Substitutions in a nanobody designed against an ACT domain-containing protein

The target is an ACT domain-containing protein from Novosphingopyxis.

Target sequence: MSIQNIRIEFAFAEGALRRLLGVIEARGWAIHSMQMGSDGDRSIMTLSLGPRDGTRKIETLIRQVSRVYGVISAQHIDGATSFIREIPRAAAG

Starting nanobody, numbered sequentially along the chain: QVQLQESGGGLVQAGGSLRLSCAASGSLRSDDFVTWYRQAPGKQREWVATMFDDDFIDYASSVEGRFTLSRDNAKNTVYLQMNSLKPEDTAVYYCNLDTDDDEYWGQGTQVTVSS

The two are predicted to dock like this:
Amino acid sequence: MSIQNIRIEFAFAEGALRRLLGVIEARGWAIHSMQMGSDGDRSIMTLSLGPRDGTRKIETLIRQVSRVYGVISAQHIDGATSFIREIPRAAAG
Amino acid sequence: QVQLQESGGGLVQAGGSLRLSCAASGSLRSDDFVTWYRQAPGKQREWVATMFDDDFIDYASSVEGRFTLSRDNAKNTVYLQMNSLKPEDTAVYYCNLDTDDDEYWGQGTQVTVSS
Repeated sequence: MSIQNIRIEFAFAEGALRRLLGVIEARGWAIHSMQMGSDGDRSIMTLSLGPRDGTRKIETLIRQVSRVYGVISAQHIDGATSFIREIPRAAAG
Repeated sequence: QVQLQESGGGLVQAGGSLRLSCAASGSLRSDDFVTWYRQAPGKQREWVATMFDDDFIDYASSVEGRFTLSRDNAKNTVYLQMNSLKPEDTAVYYCNLDTDDDEYWGQGTQVTVSS
């Protein structure tokens, strides 16, 4: 199985990163590398992932990540799959 | 599909306790995430707590030490025990179930904490 690269843009809010990483790992993907940086009030995270269970599909992971509260967009870098989810601004706090 | 039913909300004085329940119509699996959110009128929805599994539960700093998530798998129910309640905890509390296929939301239960 080849390494898959994804890019996630999310509003930085308490717990968002932990939930994102939890979703990725619990949905059957091993994280081989990650980088995160800020762009204003948003965070951008790029991950290199490998599926743990053979036939996991990156399109499914993109959908799963995209529904996490606080995620603005998720993209498969080498594919056509991307989701943009309208997310209310997180409450201050 | 799965339906979620929250219960246990109500009016309580500051310093009091409430226990919210989130009952699922189907079996809760070990890889299903249960999250509580809350939303006060005119405010954006705020994350409260997530149970990733029985041994990995994460809380917002505003509630840590006061709120406790637990699960009863025999009843397909998740509980949010809320102690030492403050007026700023007043909100509609929503249960969210994130499964491998989809996510589900309950209709919410009102918690009102009077000073």

All structures are computed, and every statement about binding is a prediction from a modeled interface, not a measurement.

The first variant changes the binder from D to Q at position 58 and D to G at position 102, and the pair appears to compromise predicted binding. D58, in CDR2, forms a salt bridge with target R18, whereas D102, in CDR3, only grazes target R67. Losing the bridge may matter, but the variant cannot be placed reliably on the target. The starting design remains the incumbent.

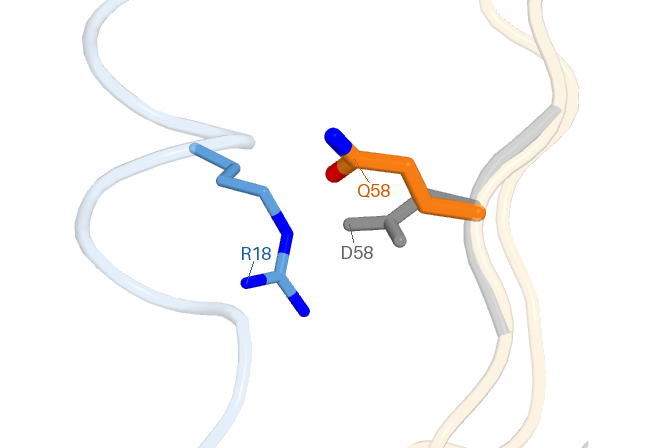
D to Q at position 58, overlaid on the earlier pose near target R18, with the old side chain gray, the new one orange and target residues blue. Only one of the repeated predictions is pictured each time, with dashes for its possible hydrogen bonds; only those that persist from model to model count as bonds in the text.

With D to F at position 58 and E to N at position 103 introduced, predicted affinity rises sharply. F58 trades the salt bridge for packing against target R18, plausibly because an aromatic ring suits arginine's flat, charged group. N103 keeps the packing against target R67. Elsewhere, binder Y37 gains a hydrogen bond to target R19 and binder W105 meets target Y69. Neither substitution can be credited alone, and both enter the new incumbent.

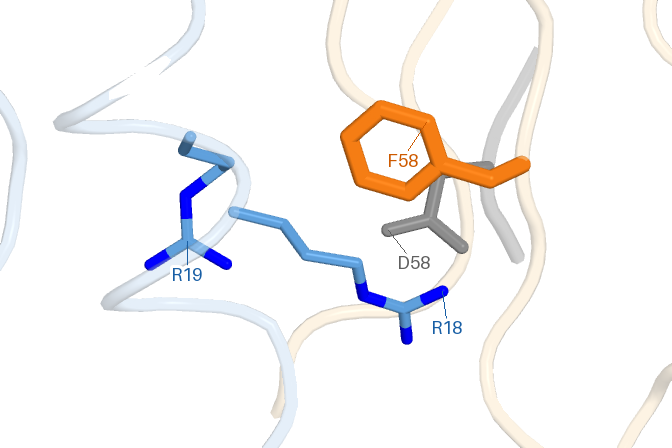
D to F at position 58, with target R18 and R19.

For D to K at position 31 and D to F at position 98, the prediction is that binding is far down. K31 preserves a backbone hydrogen bond to target R27. F98 lies against target V23, Q64, R67 and V68 but gives up salt bridges to target R27 and R67, suggesting that added packing cannot replace charge pairing here.

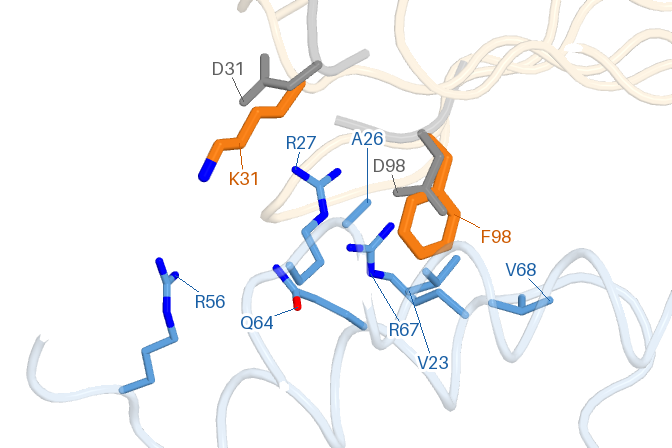
D to F at position 98 and D to K at position 31, with target V23, R27, Q64, R67 and V68.

Modeled binding for F to S at position 58 with D to Y at position 101 shows a large loss relative to the incumbent. Serine removes the ring that rests on target R18, while tyrosine replaces a residue that scarcely reaches target R67. No reliable pose emerges, so the cause is uncertain.

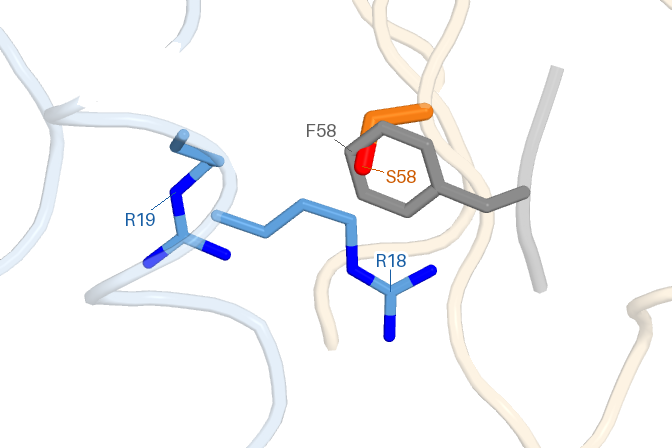
F to S at position 58, with target R18 and R19.

In the model, F to S at position 33 with D to N at position 102 appears to weaken binding. F33, in CDR1, covers target V23, A26 and R27 on a helix, whereas serine only brushes R27. Position 102 also loses its backbone hydrogen bond to target R67. Uncovering the nonpolar patch is a likely contributor.

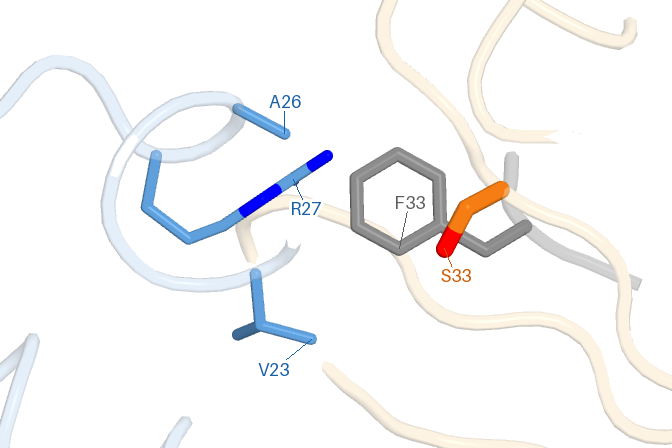
F to S at position 33, with target V23, A26 and R27.

With F to Y at position 58 and D to S at position 98 introduced, computed affinity falls steeply. Tyrosine still rests against target R18, but serine forfeits the salt bridges to target R27 and R67. The contacts point toward position 98, although a cost from the tyrosine hydroxyl cannot be excluded.

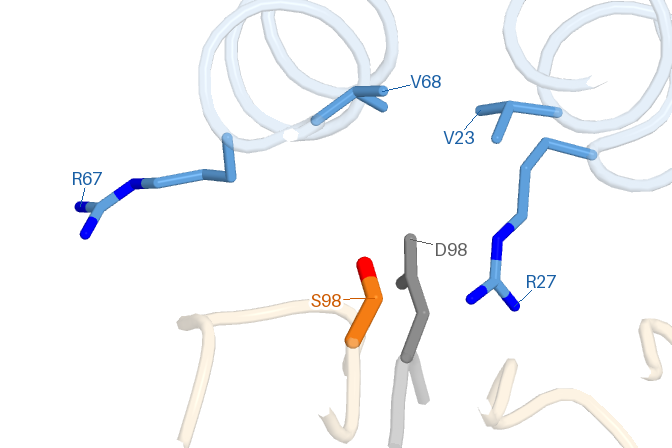
D to S at position 98, with target R27 and R67.

The call for F to I at position 33 with D to S at position 53 is that predicted binding is up. Isoleucine keeps the nonpolar contact with target V23 and A26 while releasing R27, so a ring seems unnecessary. Position 53, in CDR2, has no stable target contact before or after. The contacts do not clearly explain the gain, and both substitutions are carried forward.

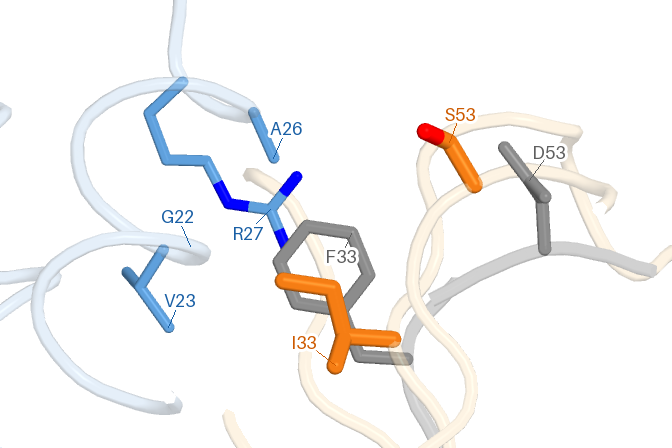
F to I at position 33 and D to S at position 53, with target V23, A26 and R27.

For F to M at position 52, F to S at position 56 and D to S at position 101, the computed result is a gain in binding over the incumbent. M52 stays against target G22 but leaves R19, and position 56 makes no lasting contact in either form. S101 acquires a backbone hydrogen bond to target R67, which also forms a salt bridge with binder D102. Better engagement of that arginine may contribute, and this variant becomes the incumbent.

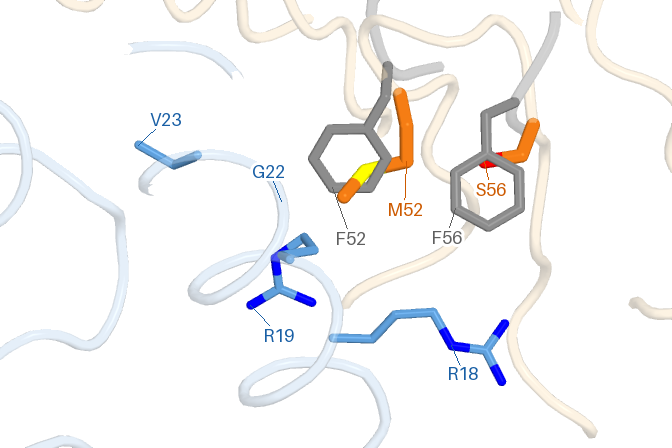
F to M at position 52 and F to S at position 56, with target R19 and G22.

By prediction, F to Q at position 58 with N to E at position 103 appears to compromise binding severely. F58 now lies against both target R18 and R19, which glutamine hardly reaches. Position 103 contacts target R67 either way, so the missing ring is the likelier cause.

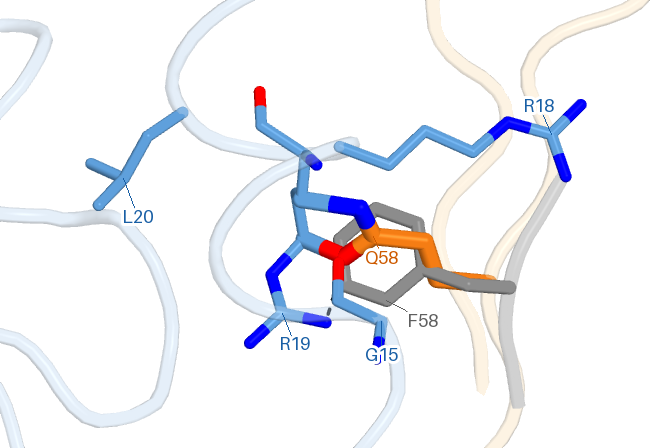
F to Q at position 58, with the earlier binder overlaid on the new pose near target R18 and R19.

With S to M at position 101 and N to K at position 103 introduced, expected affinity falls. K103 adds a hydrogen bond to the backbone of target R67, but M101 loses its backbone bond to that residue and binder D102 loses its salt bridge. A positive charge beside arginine may also be unfavorable.

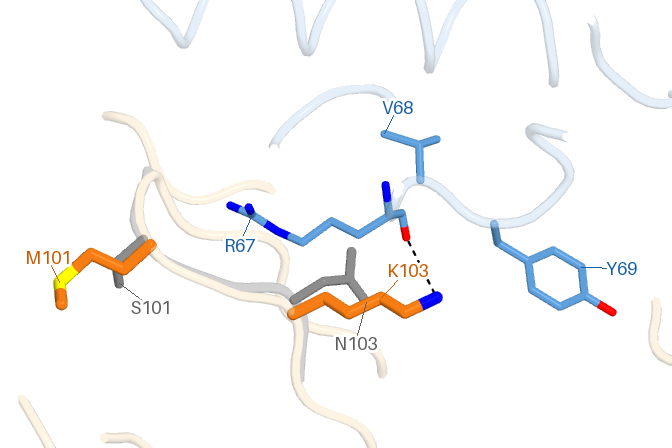
N to K at position 103 and S to M at position 101, with target R67, V68 and Y69.

For D to Q at position 100 and D to G at position 102, predicted binding is essentially flat. Q100 retains the backbone hydrogen bond to target Q64 and adds packing against target R27, while G102 drops the salt bridge to target R67. Either that bridge is dispensable or the two effects offset each other. The incumbent is retained.

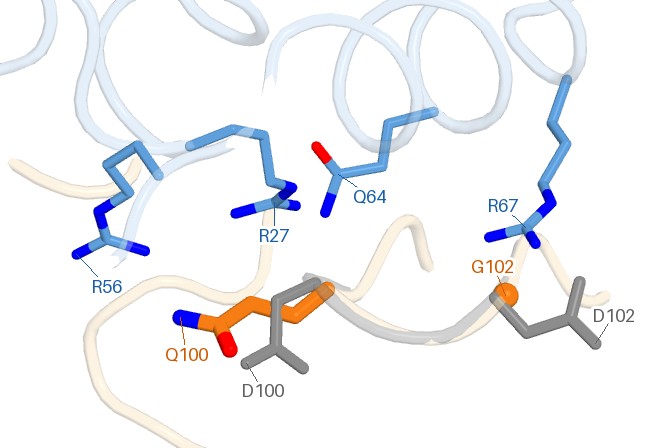
D to Q at position 100 and D to G at position 102, with target R27, Q64 and R67.

Modeled binding for I to V at position 33, S to E at position 53 and D to S at position 102 shows a large loss against the incumbent. Valine, one carbon smaller, makes only glancing contact with target V23, and S102 cannot form the salt bridge to target R67. New packing between E53 and target A26 apparently fails to compensate.

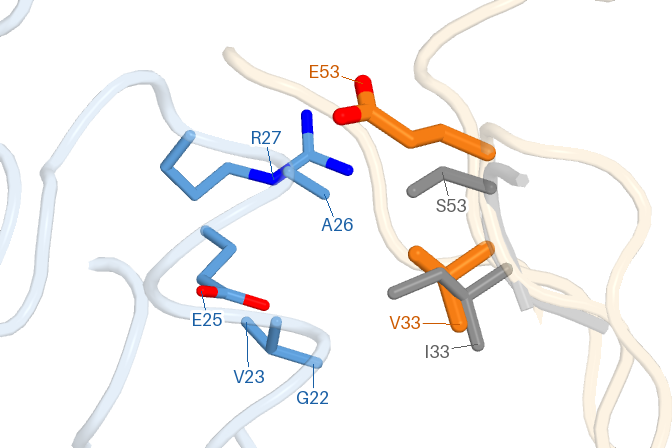
I to V at position 33 and S to E at position 53, with target V23, A26 and R27.

In the model, F to D at position 58 with T to R at position 99 appears to weaken binding greatly. Aspartate loses the packing against target R18 and R19 without recovering its original salt bridge. Binder R99 loses the backbone hydrogen bond to target R27 and may be repelled by its like charge.

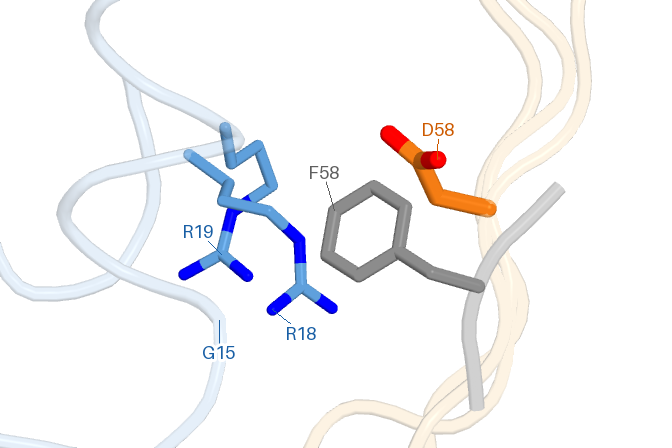
F to D at position 58, with target G15, R18 and R19.

With I to T at position 33, F to E at position 58 and D to G at position 100 introduced, predicted affinity drops sharply. The replaced residues contact target V23, the R18 and R19 pair, and Q64, respectively. Two nonpolar side chains become polar and glycine may loosen CDR3, but without a dependable pose these explanations remain tentative.

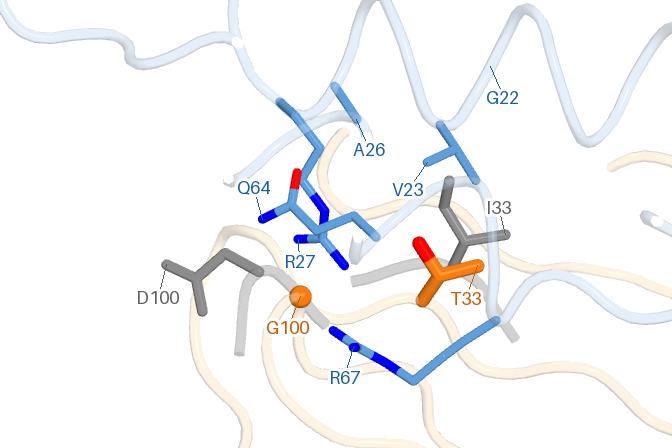
D to G at position 100 and I to T at position 33, with target V23, R27 and Q64.

The call for D to W at position 32, I to V at position 33 and D to E at position 98 is that computed binding is far down. W32 merely skims target R27, and valine again slips away from target V23. E98 packs against target V23 instead of pairing with R27, which suggests that side-chain length matters as well as charge.

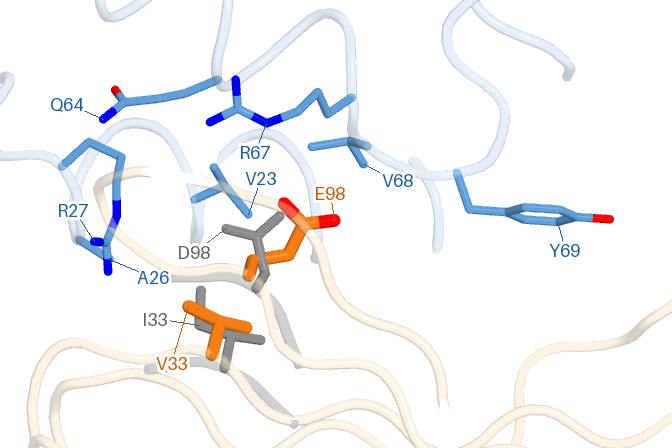
D to E at position 98 and I to V at position 33, with target V23, A26 and R27.

For F to G at position 58 with D to E at position 98, the predicted result is a loss of binding relative to the incumbent. Glycine removes the packing against target R18 and R19, although binder M52 now reaches R18 and may soften the loss. E98 keeps the backbone hydrogen bond to target R27 and contacts target V68, but again lacks the salt bridge.

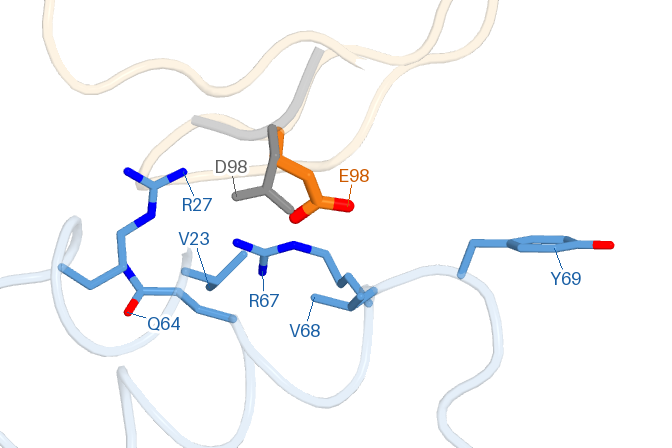
D to E at position 98, with target R27 and V68.

By prediction, T to F at position 50 with S to D at position 101 appears to compromise binding severely. F50 contacts target R19 as threonine does, and D101 keeps the backbone hydrogen bond to target R67. Binder W47 loses its contact with target R19, perhaps through crowding by the new ring, but the contacts do not fully explain so large a drop.

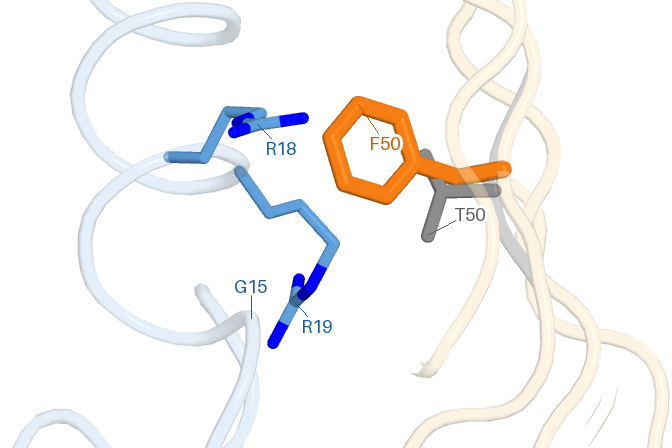
T to F at position 50, with target G15, R18 and R19.

With T to I at position 99 and D to F at position 102 introduced, modeled affinity falls steeply. I99 loses the backbone hydrogen bond to target R27, and F102 loses the salt bridge to target R67. Neither finds substantial packing in exchange, suggesting that nonpolar bulk is poorly suited to this part of CDR3.

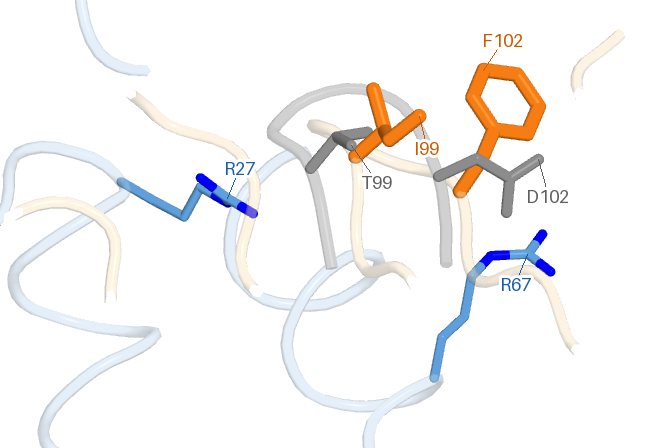
T to I at position 99 and D to F at position 102, with target R27 and R67.

The best design overall is the eighth variant, which has a confidently modeled interface and is predicted to bind far better than the start. It carries the substituted residues I33, M52, S53, S56, F58, S101 and N103.

Final sequence: QVQLQESGGGLVQAGGSLRLSCAASGSLRSDDIVTWYRQAPGKQREWVATMMSDDSIFYASSVEGRFTLSRDNAKNTVYLQMNSLKPEDTAVYYCNLDTDSDNYWGQGTQVTVSS

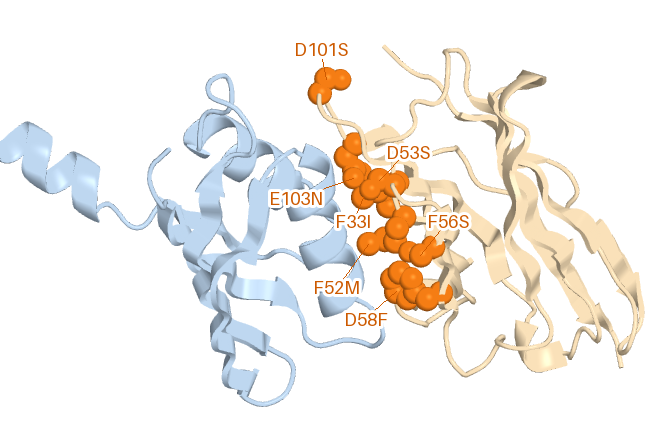
The final complex, with the target pale blue, the binder pale orange and side chains that differ from the start as orange spheres.

The predictions favor a binder that meets this arginine-rich surface with packing in CDR1 and CDR2 and polar contacts in CDR3, although each preference is inferred from combined substitutions. They favor phenylalanine at position 58 against target R18 and R19, isoleucine at position 33 against target V23, and aspartate at position 98 paired with target R27. Small polar residues at positions 99 to 103 suit target R27, Q64 and R67, with some latitude at positions 100 and 102. Binder T50 and M52 cover target R19 and G22. Framework residues Y37, R45, W47, S61 and W105 contact target E14, G15, R19 and Y69 but are never varied. The predictions disfavor small or polar replacements at position 58, residues smaller than isoleucine at position 33, even the conservative glutamate at position 98, and added bulk at positions 50, 99 and 101.